# Designing a nanobody against a cytochrome c domain

The target is a cytochrome c domain-containing protein from Rhodospirillales.

Target sequence: MALSALFLTSGAALAQQGSAAAGKALYMRNCSGCHLASGAGGVHFGDAVSADLRAPGLETTYHHSTKLMLRAILQARDEDGKRLDQPMPAWAGKITQAQALDIISYLKTLHS

Starting nanobody, numbered sequentially rather than by antibody convention: EVQLVESGGGVVQPGRSLRLSCAASGFTFSDYMIHWVRQAPGKGLEWIGWINPGGFTFYNPSLKSLVTISRDDSTNTLYLQMNSLRAEDTAIYYCARIVGTPDDPDSNYWGKGTLVTVSS

Every structure and binding outcome here is computed, not measured.

## The CDR2 face and its neighbors

Does changing the nanobody's Phe56 to Asp leave predicted binding intact? No, it impairs it. This CDR2 ring rests against the target's Trp91 and Lys94, whereas aspartate finds no lasting partner. Despite the nearby lysine, the patch seems to prefer nonpolar surface to negative charge.

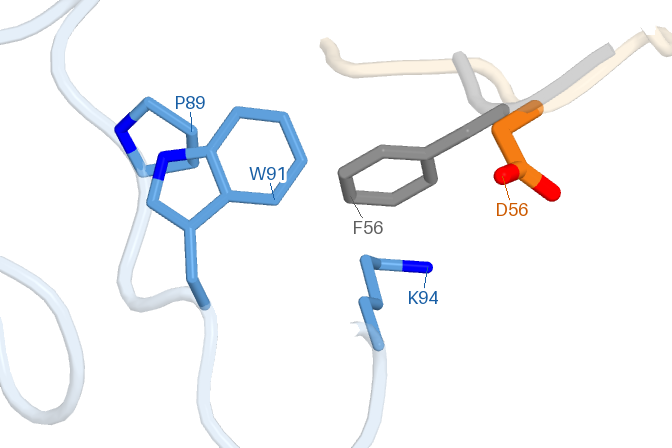
Phe56 to Asp, with the old side chain gray, the new one orange, and target residues Pro89, Trp91 and Lys94 blue. These views use one predicted model apiece and draw its polar contacts as dashes; the discussion ignores those that don't recur across predictions.

Weaker or stronger: the binder with Met33 to Phe in CDR1 and Phe56 to Met? Far weaker, by prediction. The original residues touch the target at Asn30 and Gly33, and at Trp91 and Lys94, respectively. The new design cannot be placed reliably, so neither replacement can be singled out.

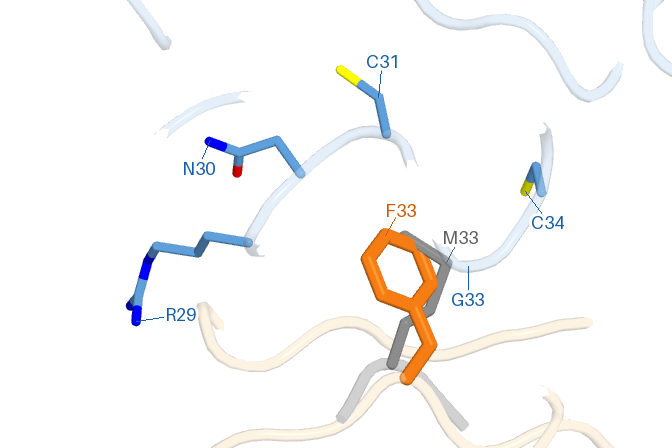
Met33 to Phe near target residues Asn30, Gly33 and Cys34.

Is there any binding penalty from Phe58 to Asn in CDR2 with Asn108 to Ile in CDR3? None; the pair is a predicted bonus and makes the new running best. Phe58 lies across the target's Pro87, Met88 and Pro89. Asparagine still meets Pro89 and adds hydrogen bonds to Gln86 and the Pro87 backbone, suggesting that an amide suits this loop.

Meanwhile, binder position 108 goes from grazing target Leu36 to grazing Val43, and binder Asp106 picks up target Leu36 and Ser38. Either replacement could be behind the gain.

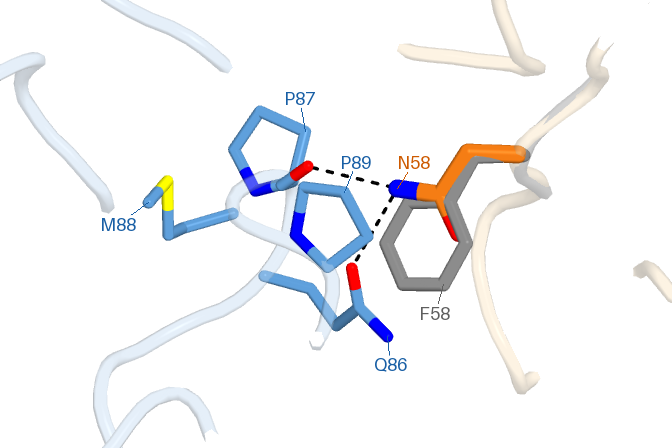
Phe58 to Asn beside the target's Gln86, Pro87, Met88 and Pro89.

## CDR3, with CDR2 alongside

Where does Gly54 to Lys with Asp106 to Leu belong: stronger binder, weaker binder or no change? It is modelled as a much weaker binder. The lysine in CDR2 makes fuller contact with target Arg29, but the leucine in CDR3 loses aspartate's hydrogen bond to target Ser38 and only brushes Leu36. That lost bond may contribute, though the replacements are not tested apart.

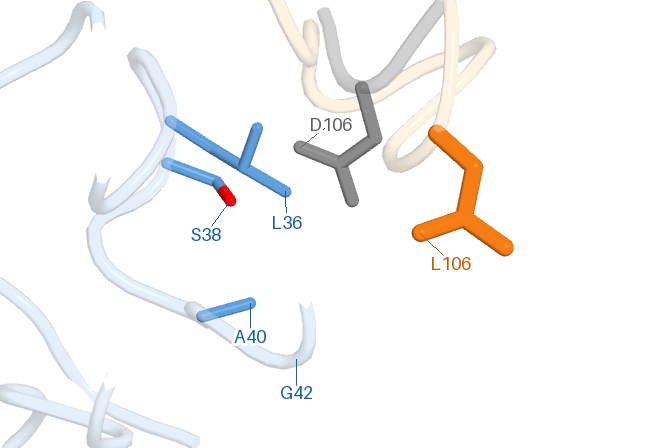
Asp106 to Leu near target residues Leu36, Ser38 and Ala40.

Is the variant with Tyr59 to Gly and Ile98 to Asn a stronger or weaker binder than the running best? Weaker, in the prediction. CDR2 position 59 gives up a faint touch on target Gln86. CDR3 position 98 keeps target Gly33 but loses Val43 and Phe45, greasy partners that offer little to an amide. Either change could be responsible.

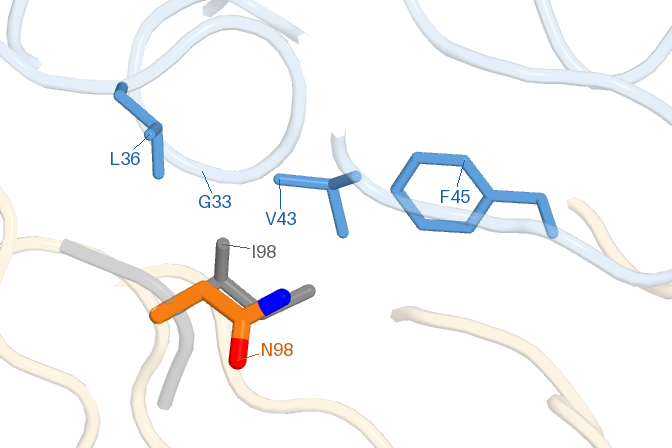
Ile98 to Asn beside the target's Gly33, Val43 and Phe45.

What is the expected outcome of Asn58 to Thr with Asp106 to Phe? Probably greatly diminished binding. The outgoing side chains hydrogen-bond to the target, Asn58 at Gln86 and Pro87, and Asp106 at Ser38. Removing both is a plausible cause, but no trustworthy arrangement of the complex emerges to confirm it.

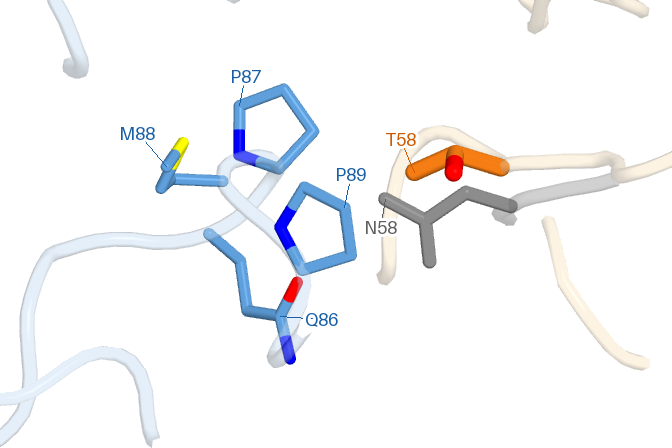
Asn58 to Thr alongside target residues Gln86 through Pro89.

Does Val99 to Pro leave binding intact? Yes, and it is predicted to improve it, so proline joins the running best. This CDR3 position shifts from target Ser32 to Ala37. The binder's Pro105 also reaches Ala37 and its Asp106 hydrogen-bonds to that residue's backbone, although its Ile98 leaves target Val43 and Phe45. Shedding valine's branched side chain may let the loop settle more comfortably.

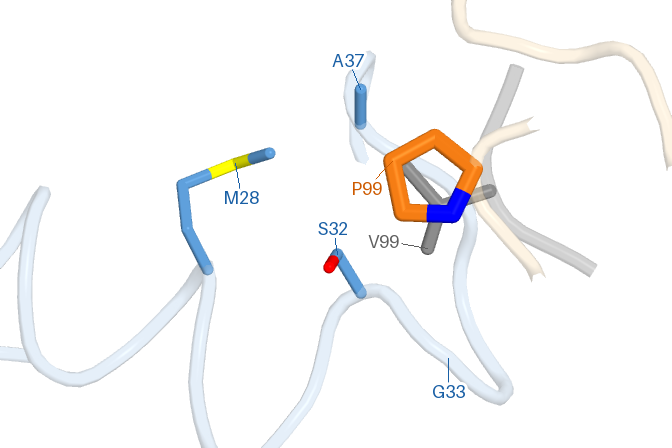
Val99 to Pro near the target's Met28, Ser32 and Ala37.

Is the binder weaker or stronger with Ile98 to Gly? Weaker, as computed. Isoleucine leans on target Gly33, while glycine holds no consistent contact. Lost packing or a looser loop may be the cost in this particular CDR3 sequence.

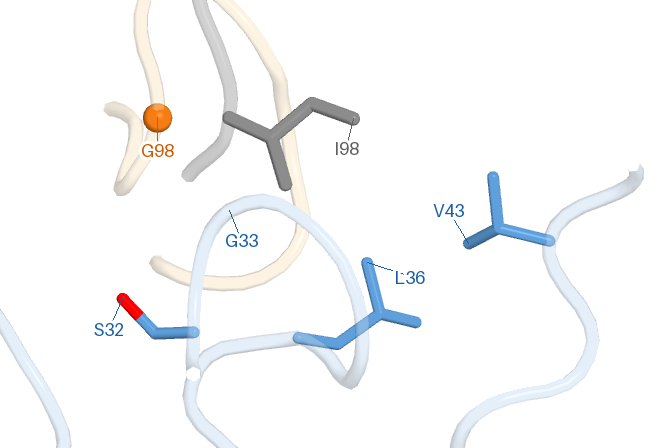
Ile98 to Gly with target residues Gly33, Leu36 and Val43.

## Around the target's Trp91 and Asn30

Do Trp50 to Ile and Pro105 to Tyr carry a binding penalty? Yes, a large predicted one. The CDR2 tryptophan spans target Cys34, Pro89 and Trp91, while isoleucine reaches only Gly33. In CDR3, tyrosine keeps proline's contact with target Ala37, but binder Asp106 loses its hydrogen bond there. The missing broad ring is a likely contributor, though tyrosine may share the blame.

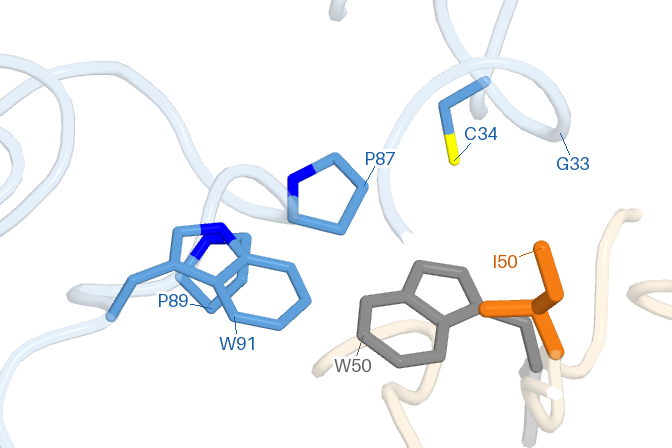
Trp50 to Ile among target residues Gly33, Cys34, Pro89 and Trp91.

Which bin fits Asn52 to Ile: stronger, weaker or unchanged? Predicted binding is weaker. This CDR2 position trades a hydrogen bond with target Asn30 for nonpolar contact with Trp91. The polar pairing appears to be worth more.

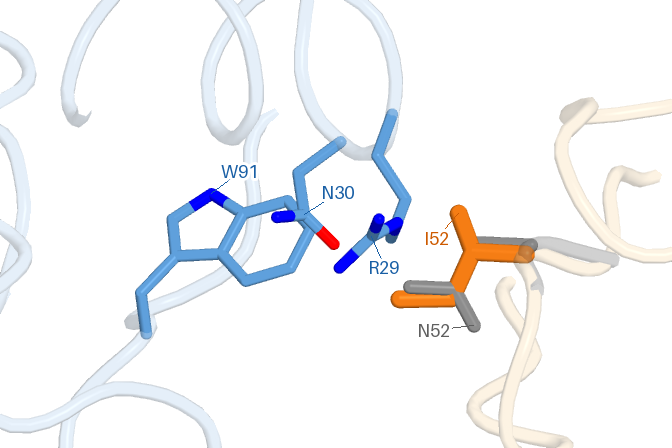
Asn52 to Ile beside the target's Arg29, Asn30 and Trp91.

Does the variant with Phe56 to Ile and Pro105 to Ala bind more strongly or weakly than the running best? More weakly, as modelled. Phe56 by now covers target Pro89 as well as Trp91 and Lys94, and isoleucine misses Pro89. Alanine lets go of target Ala37, while binder Asp106 loses hydrogen bonds to the target backbone at Ala37 and Ser38. The cost could lie in either loop.

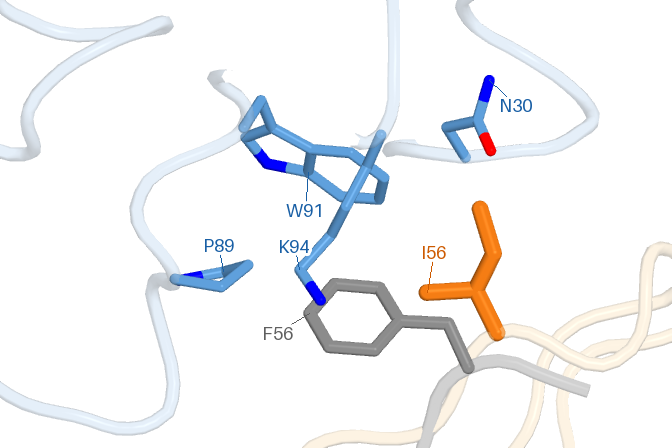
Phe56 to Ile near target residues Pro89, Trp91 and Lys94.

## Along the target from Met28 to Phe45

What should we expect from Pro99 to Ala? Probably unchanged binding, so proline stays. Alanine touches target Ser32 instead of Ala37. Binder Asp106 loses its bond to the Ala37 backbone, while binder Ile98 regains target Val43 and Phe45. These shifts may offset each other, and the proline ring itself seems dispensable.

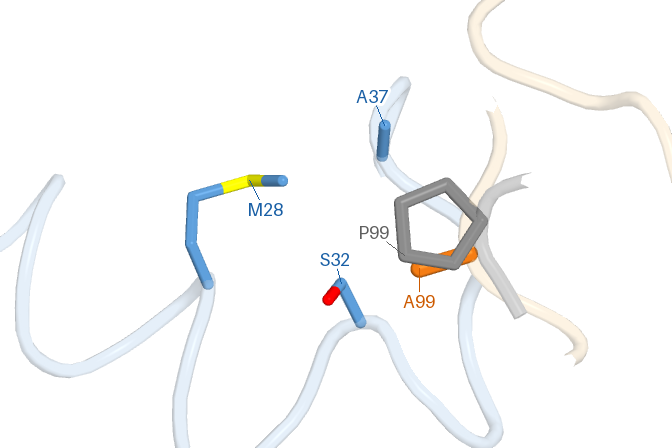
Pro99 to Ala with the target's Met28, Ser32 and Ala37.

Does binding stay intact after Asn52 to Asp and Ile98 to Val? No, it is predicted to suffer badly. Aspartate loses the hydrogen bond to target Asn30, and position 98 moves from target Gly33 to Val43. Unlike asparagine, a carboxylate cannot donate a hydrogen bond, which may matter. However, the whole nanobody sits differently, making any local explanation uncertain.

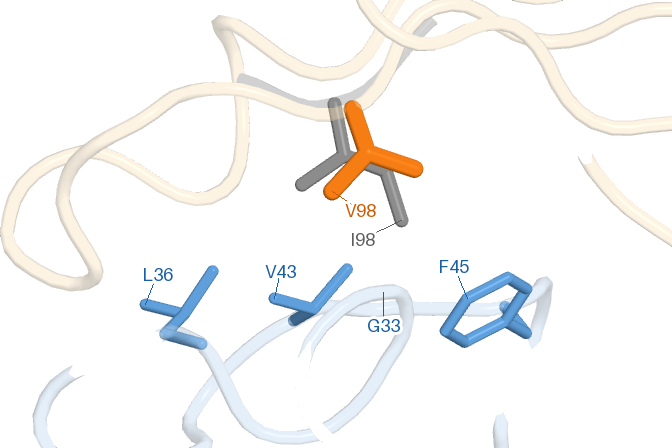
Ile98 to Val near target Gly33, Val43 and Phe45, with the old binder laid onto the new pose.

Weaker or stronger: the design with Pro53 to Gln and Pro99 to Thr? Much weaker, by prediction. Glutamine keeps CDR2 against target Arg29 and even hydrogen-bonds to its backbone. Threonine merely skims target Ser32, Gly33 and Leu36, and binder positions 99, 105 and 106 lose their hold on Ala37. Removing the prolines may loosen both loops, or threonine's branching may fit poorly.

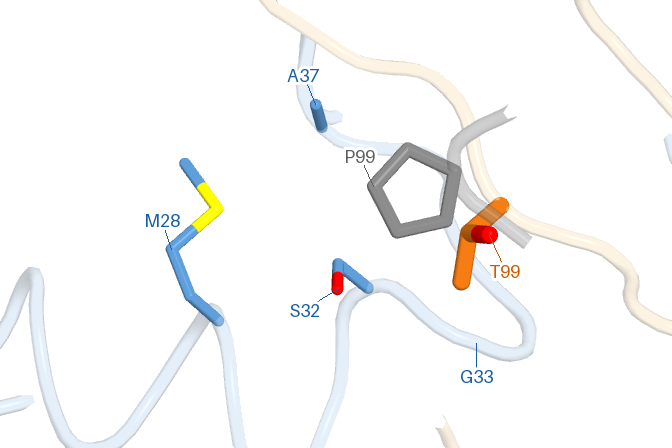
Pro99 to Thr beside target residues Ser32, Gly33 and Ala37.

Any binding penalty from Ile98 to Gly together with Asp104 to Glu? None; predicted binding improves, and both CDR3 replacements enter the running best. Glycine retains only a light touch on target Gly33, and glutamate just grazes Ala37, where aspartate had no stable contact. Elsewhere, binder Trp50 gains a hydrogen bond to the target's Pro87 backbone, and the backbone of binder Pro99 gains one to target Ser32.

Since Ile98 to Gly alone fares worse, glutamate makes the difference in this pairing. Its own contacts do not explain why, but a subtly reshaped loop might.

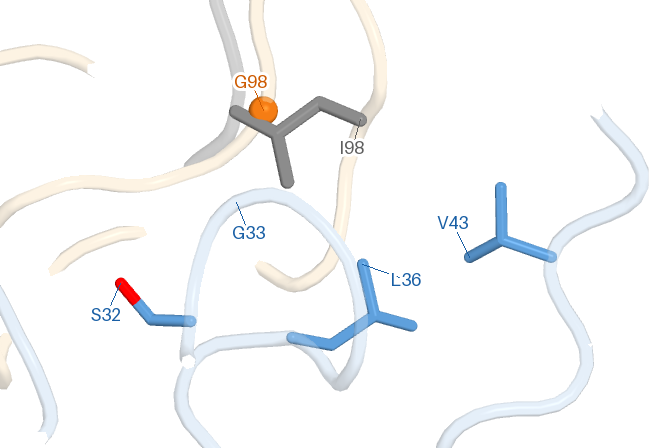
Ile98 to Gly near the target's Ser32, Gly33, Leu36 and Val43.

How does Phe56 to Gln with Pro99 to Ala sort: stronger binder, weaker binder or no change? It is computed to be far weaker. Glutamine keeps target Lys94 but loses Pro89 and Trp91. Alanine preserves the backbone hydrogen bond to target Ser32 but drops Leu36 and Ala37. Alanine's earlier neutral result points toward the missing aromatic ring, though CDR3 has changed since.

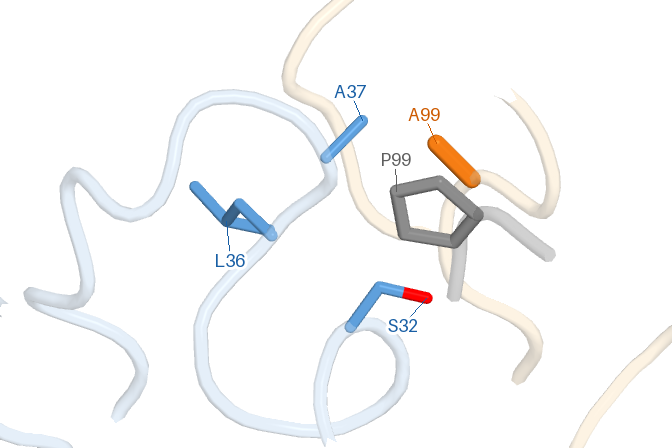
Pro99 to Ala alongside target residues Ser32, Leu36 and Ala37.

Is the variant with Pro99 to Ile and Pro102 to Lys stronger or weaker than the running best? Its predicted binding is much weaker. Isoleucine gives up the hydrogen bond to target Ser32 and the packing against Leu36 and Ala37. Further along CDR3, Pro102 rests on target Lys24 and Met28, whereas lysine holds neither. Branching at 99 or charge repulsion from Lys24 could each play a part.

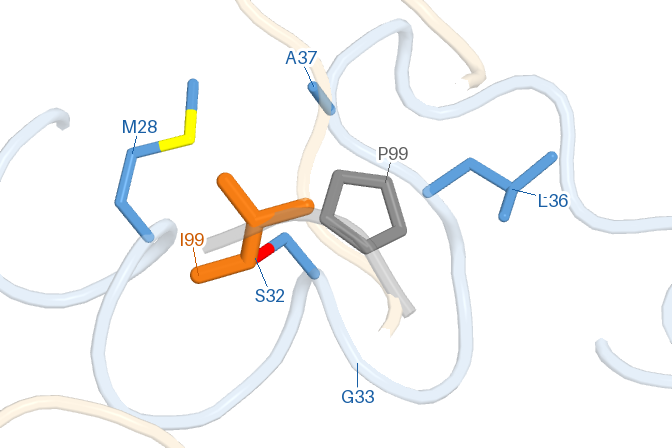
Pro99 to Ile among the target's Ser32, Gly33, Leu36 and Ala37.

## The whole interface

The best design overall carries Phe58 to Asn, Ile98 to Gly, Val99 to Pro, Asp104 to Glu and Asn108 to Ile. It is predicted to bind far better than the start, with a confidently modelled interface.

Final sequence: EVQLVESGGGVVQPGRSLRLSCAASGFTFSDYMIHWVRQAPGKGLEWIGWINPGGFTNYNPSLKSLVTISRDDSTNTLYLQMNSLRAEDTAIYYCARGPGTPDEPDSIYWGKGTLVTVSS

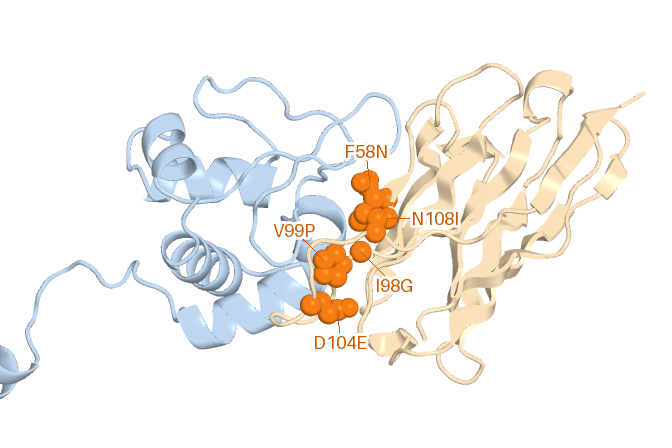
The final complex, with the target pale blue, the binder pale orange, and side chains that differ from the start as orange spheres.

In CDR2, the predictions favor aromatic rings at 50 and 56 over the target's Pro89 and Trp91, and asparagines at 52 and 58 to hydrogen-bond with target Asn30, Gln86 and Pro87. The binder's His35 and Trp47, never varied, cover target Phe45.

In CDR3, they favor proline at 99, with alanine comparable in one setting. Binder Pro102 and Ile108 supply nonpolar contact with target Met28 and Val43, while Asp106 accepts hydrogen bonds from target Ala37 and Ser38. Glycine at 98 is favored only alongside Glu104.

The predictions argue against aspartate at 56 and isoleucine at 52. More tentatively, since the evidence comes mostly from paired replacements, they also discourage shrinking Trp50, making position 106 hydrophobic, or giving position 99 a side chain that branches close to the backbone.